# Reading a minibinder's interface with tropomodulin

The binder covers a mixed surface of helices, loops and short strands on tropomodulin from Nitzschia inconspicua, where nonpolar patches lie among polar and charged side chains. All structures and changes in binding described here come from computation, not from measurement.

The target sequence, which may be one domain of the protein: MCQLLQQLESNDITSLTLEASPKEALEKKKSDELIDALSKNTSVTTLTLQKDFLACLRGDVRSQLMQTIAKLPSLQSVTLGNSLLLAPDLTNLVVSAKSLCTVTLDEICLQGEPALVQDLQVALASHGKLKSFTMNNCMASNQEVDMKALENVKLGSTCAGGDAAIDPAADVDTAHAA

The starting minibinder, 68 residues long: MKLTEEEYKKLAKLIFDKDLTFDEFKEMIKKEAKGLKGEERKKLMADVHVFFGDNMDKLAKIYEEEQQ

Predicted starting complex, target first:
Amino acid sequence: MCQLLQQLESNDITSLTLEASPKEALEKKKSDELIDALSKNTSVTTLTLQKDFLACLRGDVRSQLMQTIAKLPSLQSVTLGNSLLLAPDLTNLVVSAKSLCTVTLDEICLQGEPALVQDLQVALASHGKLKSFTMNNCMASNQEVDMKALENVKLGSTCAGGDAAIDPAADVDTAHAA
Amino acid sequence: MKLTEEEYKKLAKLIFDKDLTFDEFKEMIKKEAKGLKGEERKKLMADVHVFFGDNMDKLAKIYEEEQQ
Repeated sequence: MCQLLQQLESNDITSLTLEASPKEALEKKKSDELIDALSKNTSVTTLTLQKDFLACLRGDVRSQLMQTIAKLPSLQSVTLGNSLLLAPDLTNLVVSAKSLCTVTLDEICLQGEPALVQDLQVALASHGKLKSFTMNNCMASNQEVDMKALENVKLGSTCAGGDAAIDPAADVDTAHAA
Repeated sequence: MKLTEEEYKKLAKLIFDKDLTFDEFKEMIKKEAKGLKGEERKKLMADVHVFFGDNMDKLAKIYEEEQQ
């Protein structure tokens, strides 16, 4: 842990994979130190949070971490796994992480009302640089959320031409899913 | 998902003392719910994620109190 925090603060690390046992995640002080180190980092381009890392965080700490990740200036690839996540936190990640190219969600339960999940769908479609959005075995806490529409979102090119006809309306995907 | 006080204490020890991972917890639930498929299975697993996410503060407090 101490060596990792030093590497983060000195910008010596570009690819970061975090995992924790439940016992390790119990210590809020260590989570706060990690969040602080991440908030100062400018070198991480690839971040993978796997196993129990997210799941064992307290809800407010998990949201604080998500907000910190959204501000990483070099972040290009993120993999998030095995947790409950708030739809607004993912939307903020997509809106704020301008360099983001790849998002992978593994075993994520997305929490939020349909309107909040629609905001995420819009953010994904309008990001402009996002090349891949993958959901593996993901679900929603609210059964009225259309996860199929989210899974099938057309990653928007905001370019002036090309494949603009690929998904001219999000309602087409919703109609097919219904 | 409703647990008794004693069940919360046992779960907190499994998670924090025995390092029961969330993947292992989900597999335990899947075994108890074999036969559920499709939307019922998705609902169950969503409820499990919500339970674990919502109760982590409570479970941690219970475990910390047991260590005092």

Binder helix 1 rests on the target's P22 and L26, and helix 2 meets the target's D52, A55, N82 and E107. Helix 3 runs from the target's M139 and Q143, across its strand residues S83 and C109, to its C56, R58 and L26. Each step mutates the baseline, meaning the best design so far, and is compared with it. Mutations always refer to the binder.

## Helix 1, the adjoining loop and beyond

What does F16→V/H49→T do to the starting design? It is expected to hurt badly. Binder F16, in helix 1, lies against the target's P22 and L26. Binder H49, in helix 3, touches the target's S83, C109 and M139 and hydrogen bonds to the backbone of its E107. The mutant cannot be placed reliably on the target, so its contacts are unknown. Replacing two rings with short, branched side chains may leave both patches poorly covered, but the step cannot divide the blame.

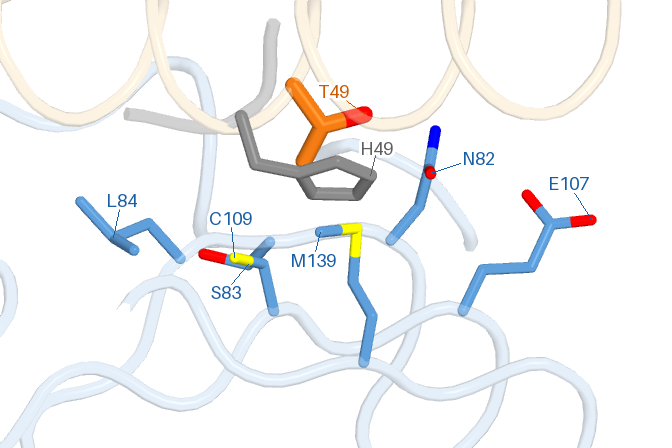
H49→T beside target S83, E107, C109 and M139, with the old side chain in gray, the new one in orange and target residues in blue. These views use one predicted model apiece and draw its polar contacts as dashes; the text follows the consensus of the predictions, so the two can differ.

How does F16→M/D19→Y/F22→M/K26→R fare? This set is also expected to hurt severely, and it yields no trustworthy bound structure. Besides changing F16, it alters the binder's main polar links: D19 hydrogen bonds to the backbone of target K23, and K26 pairs with target N82 and E107. It also removes the binder's F22 ring from target A55 and N82. Flexible methionines may be poor substitutes for flat rings, though any of the four mutations could be responsible.

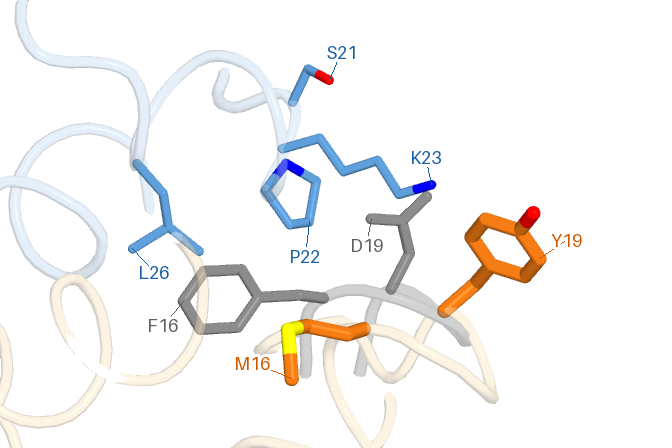
D19→Y and F16→M near target S21, P22, K23 and L26.

What about F16→Y/A60→N? The pair is expected to hurt, so the starting design remains the baseline. Binder Y16 keeps target L26 but loses target P22, while N60, in helix 3, reaches target L26 and R58, which alanine only grazed. Some contacts form elsewhere, but binder H49 loses its hydrogen bond and binder D23 approaches the like charge of target D52. One possible reading is that the nonpolar patch around target L26 accepts new polar groups poorly.

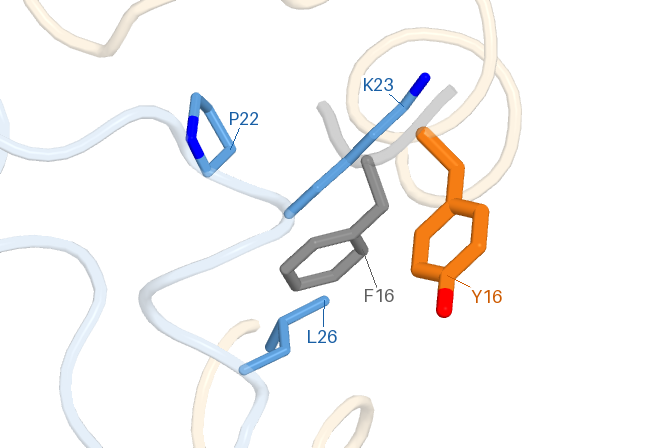
F16→Y with target P22, K23 and L26.

Does T21→Y, in the loop before helix 2, change predicted binding? It is expected to make little difference and is not kept. Threonine touches target D52, and the larger tyrosine also reaches target S21 and K51, while binder D19 gains a hydrogen bond to that serine. These polar partners may be just as content in water, so covering them need not pay.

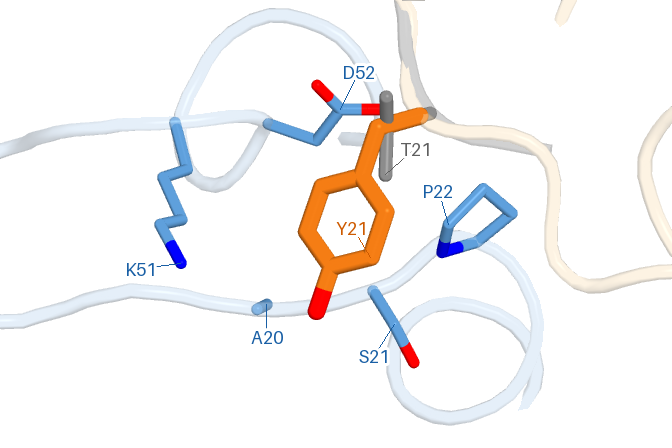
T21→Y among target S21, P22, K51 and D52.

## Helix 3 and its surroundings

What follows from H49→Y alone? It is expected to help, and Y49 enters the baseline. Tyrosine retains histidine's contacts with target S83, C109 and M139 and the hydrogen bond to the backbone of target E107, and it now also packs against that glutamate. With only one mutation, the credit belongs here. The longer aromatic side chain probably fills the site more fully while still offering a hydrogen bonding group.

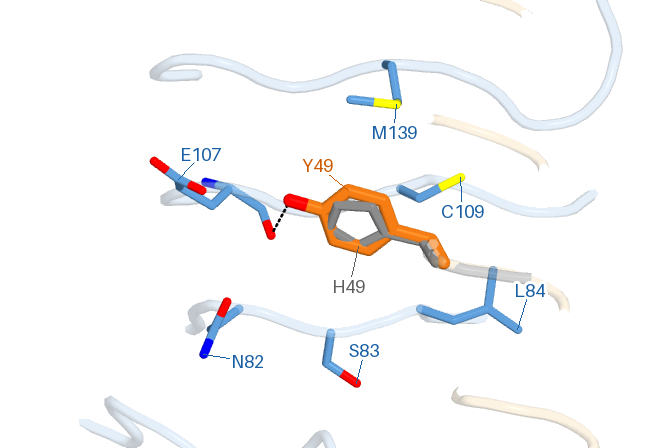
H49→Y against target S83, E107, C109 and M139.

How does F52→Y/D54→Q compare with that baseline? These helix 3 mutations are expected to help, and both are carried forward. The contacts do not explain why. Either ring at binder position 52 rests on target A55, and Q54 only brushes target L84 and Q111, where aspartate brushed L84. Binder D23 even loses its hydrogen bond to target N82. Removing a charge beside a leucine could be useful, but neither mutation is tested alone.

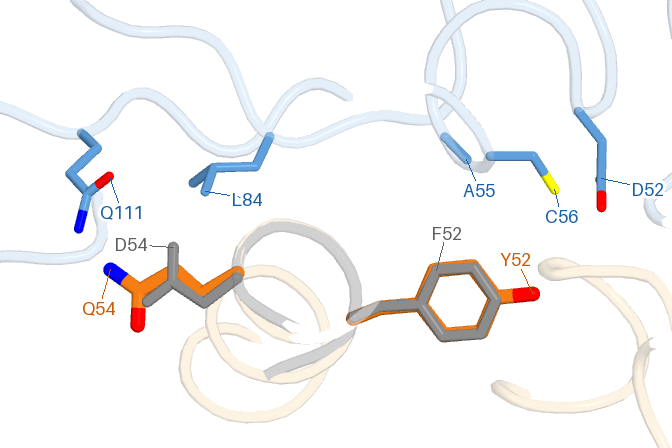
F52→Y and D54→Q with target A55, C56, L84 and Q111.

What is the effect of A46→E/D57→G, on the same helix? No real change is expected, and the baseline stands. Binder E46 adds target A140 to the existing contact with target M139, whereas G57 gives up packing and a salt bridge with target R58. Elsewhere, binder K43 and M45 lose contacts, Y49 loses its bond to the target backbone, and D23 regains target N82 while nearing the negative target D52. Gains and losses may cancel, or these interactions may count for little.

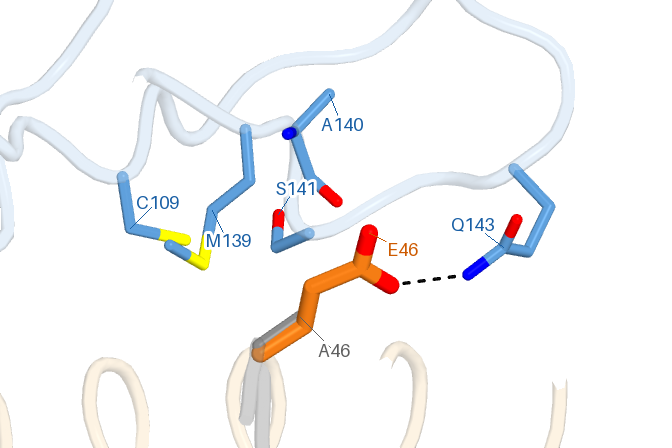
A46→E near target M139, A140, S141 and Q143.

Does Y8→F, over in helix 1, matter? It is expected neither to help nor to hurt, and is set aside. Neither ring keeps any lasting contact with the target, so the deleted hydroxyl has no evident partner there to lose.

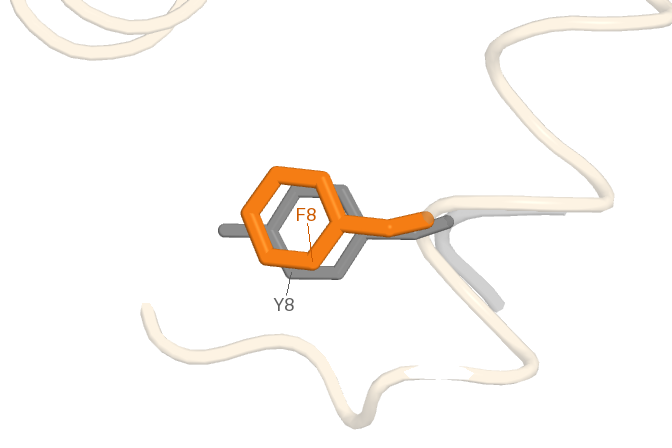
Y8→F, with no target residue near enough to show.

Where does K43→L/Y49→W/V50→T/M56→W lead? This reworking of helix 3 is expected to hurt greatly and is discarded. Binder L43 still meets target Q143, T50 settles against target S141, and W56 extends beyond target C56 to P22 and A25. Binder W49, however, loses target S83 and both hydrogen bonds that the baseline tyrosine makes to target E107, one to its backbone and one to its side chain. A bulkier ring without the hydroxyl is a plausible cause, although the other mutations may contribute.

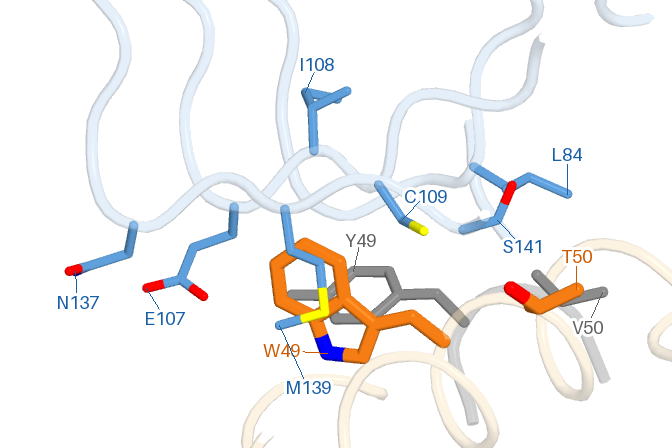
Y49→W and V50→T beside target L84, E107, C109, M139 and S141.

## The rim and the polar contacts

What comes of reversing a charge in helix 3 with E39→K? Binding is expected to stay about level, leaving the baseline as it is. Neither glutamate nor lysine engages the target steadily, which probably explains why the sign of the charge matters so little.

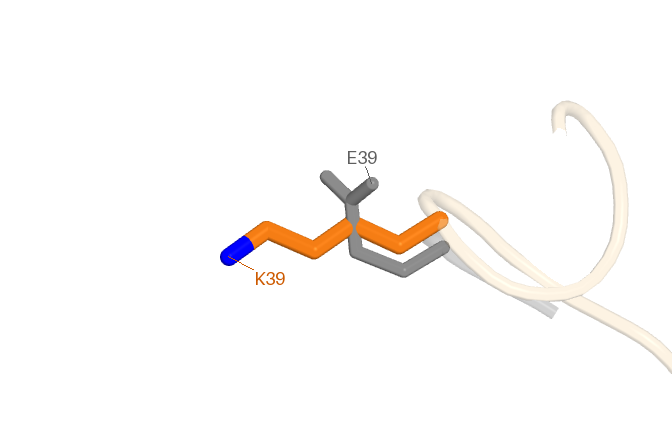
E39→K, with no target residue within drawing range.

And L20→M, in the binder's loop? The expected effect is negligible, so leucine stays. Both nonpolar side chains merely skim target P22 and D52. Binder D19 again picks up a hydrogen bond to target S21, with no apparent benefit overall.

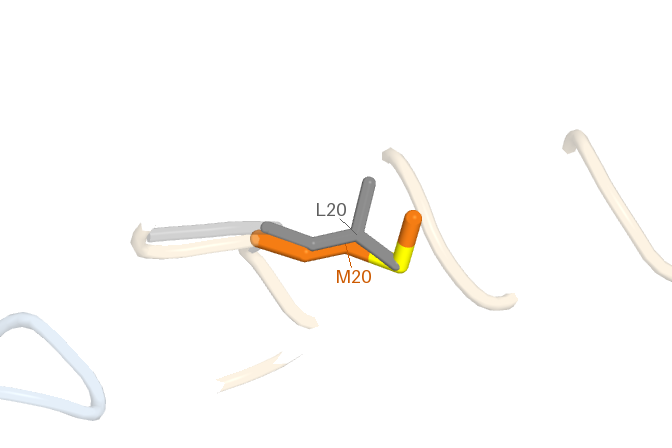
L20→M, shown without target residues because none is close enough.

How does the baseline respond to K26→R/V50→I? The combination is expected to hurt and is dropped. In helix 2, arginine preserves lysine's hydrogen bond to target N82 and salt bridge with target E107. Binder I50 presses on target S141, whereas valine lay lightly beside target L84, Q111 and S141. Binder Y49 gains target L84, and binder K43 loses target Q143. The contacts offer no clear cause, though extra bulk at position 50 might nudge helix 3.

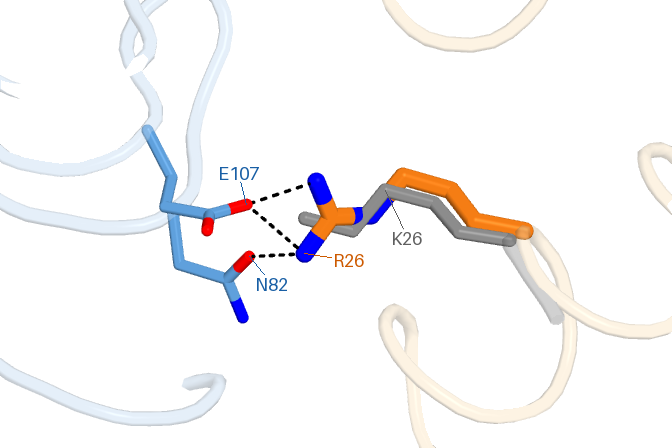
K26→R facing target N82 and E107.

## Across the width of the site

What happens with K43→N/A46→H/V50→I/Y63→R? It is expected to hurt a great deal, and no dependable complex emerges. In the baseline, binder K43 touches target Q143, A46 sits on target M139, V50 makes only glancing contacts, and Y63 covers target L26. Histidine and isoleucine could crowd one end of helix 3 while arginine takes aromatic cover from the other, but this remains conjecture.

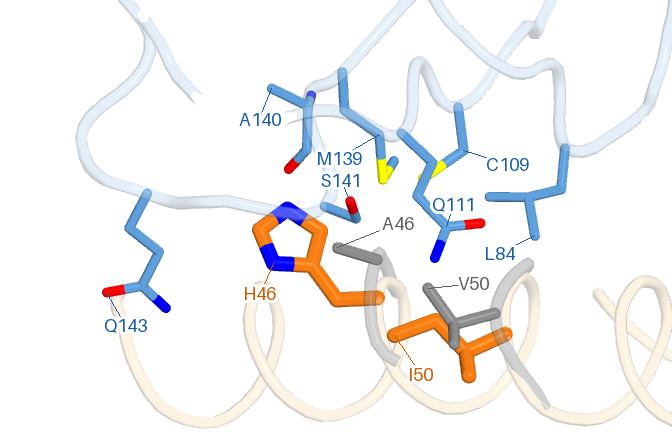
A46→H and V50→I near target L84, Q111, M139 and S141.

What does D19→W/V50→L bring? This step is expected to hurt sharply, so the baseline holds. Binder W19 lies on target P22 and K23 but forfeits aspartate's hydrogen bond to the K23 backbone, and L50 now leans on target L84. Meanwhile, binder I15 and F16 both lose target P22, and binder M56 loses target C56. The larger side chains appear to win their contacts at the expense of established packing, though their separate shares are unknown.

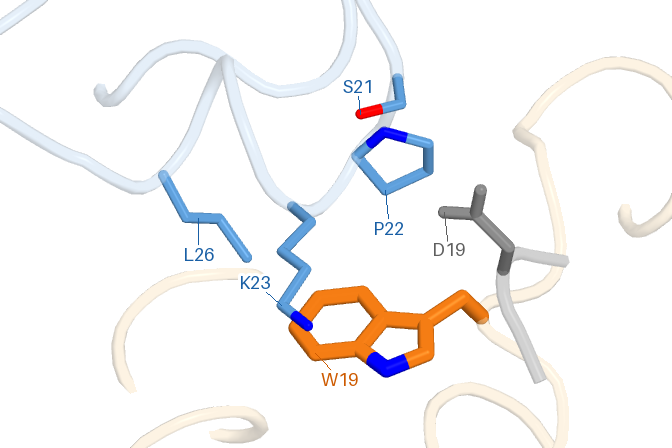
D19→W beside target S21, P22, K23 and L26.

How does Y8→F/E39→K/A60→I/E64→D turn out? Together they are expected to help, and all four join the baseline. Binder I60 packs against target L26 and R58, which alanine scarcely reached. Binder F8 stays clear of the target, K39 just brushes target Q143, and D64 gives up a faint contact with target L26. Isoleucine suits both a leucine and the hydrocarbon stem of an arginine. Since Y8→F and E39→K were each neutral alone, I60 is the likeliest contributor, but it is not isolated from D64 or from combined effects.

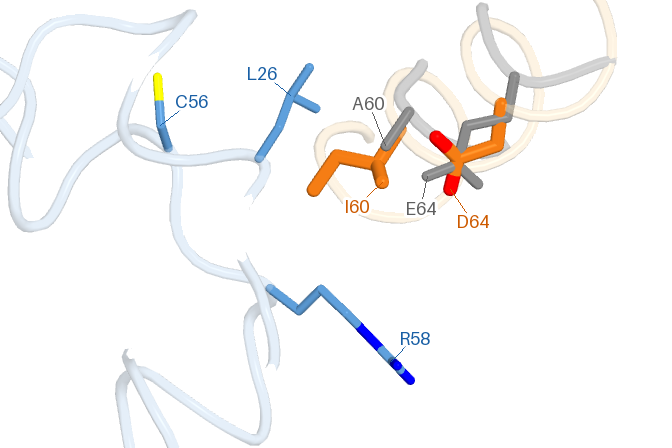
A60→I and E64→D with target L26, C56 and R58.

What results from L20→A/F22→H/K43→Y/A46→V? These mutations are expected to hurt heavily and are not kept, and the binder's position on the target becomes uncertain. In the baseline, binder F22 rests on target A55 and N82 while its backbone hydrogen bonds to target D52. Binder L20 hardly meets the target, and K43 and A46 touch target Q143 and M139, respectively. A smaller, more polar ring at position 22 may weaken the seating of helix 2, but the other changes cannot be excluded.

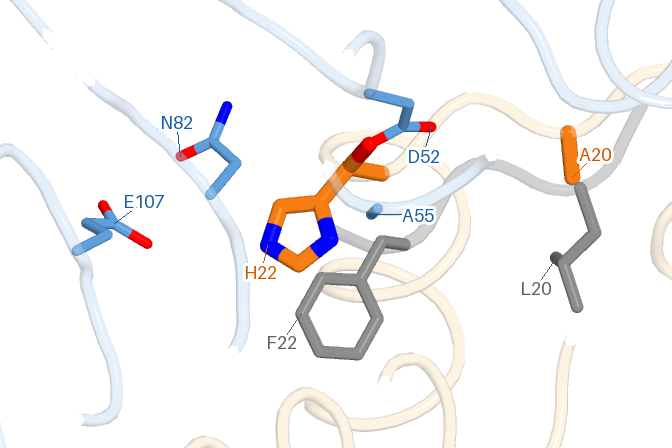
F22→H and L20→A near target D52, A55, N82 and E107.

## The whole interface

The best design carries Y8→F/E39→K/H49→Y/F52→Y/D54→Q/A60→I/E64→D. Its interface is modelled with confidence, and it is predicted to bind far better than the starting design.

Its sequence: MKLTEEEFKKLAKLIFDKDLTFDEFKEMIKKEAKGLKGKERKKLMADVYVFYGQNMDKLIKIYDEEQQ

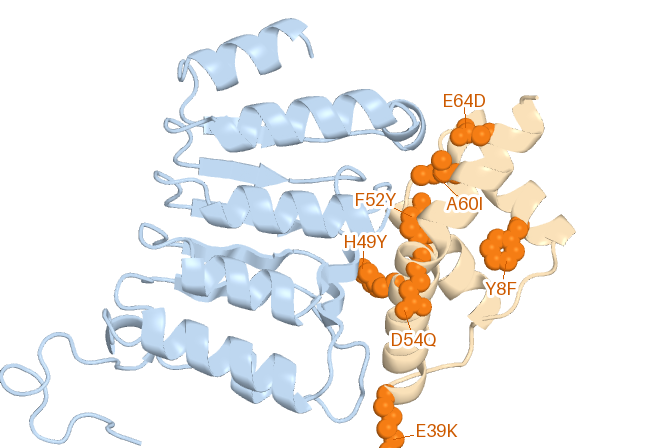
The final complex, with the target in pale blue, the binder in pale orange and side chains that differ from the start as orange spheres.

The predictions most clearly favor tyrosine at binder position 49, covering target S83, C109 and M139 and hydrogen bonding to target E107. Less directly, they favor nonpolar or aromatic side chains over the rest of the site: binder I15, F16, I60 and Y63 on the target's P22 and L26 patch, F22 and Y52 on target A55, M56 on target C56, and M45 and A46 on target M139. The favored design also keeps binder D19 on the backbone of target K23, K26 beside target N82 and E107, and D57 opposite target R58, although that last salt bridge was lost in a neutral step.

The predictions argue against replacing binder F16, D19, F22, K26 or V50, and against threonine or tryptophan at position 49, with the caution that all these warnings come from combined mutations. Extra contact is not reliably rewarded. What the predictions favor is a side chain that fills its site more completely while leaving the surrounding packing in place.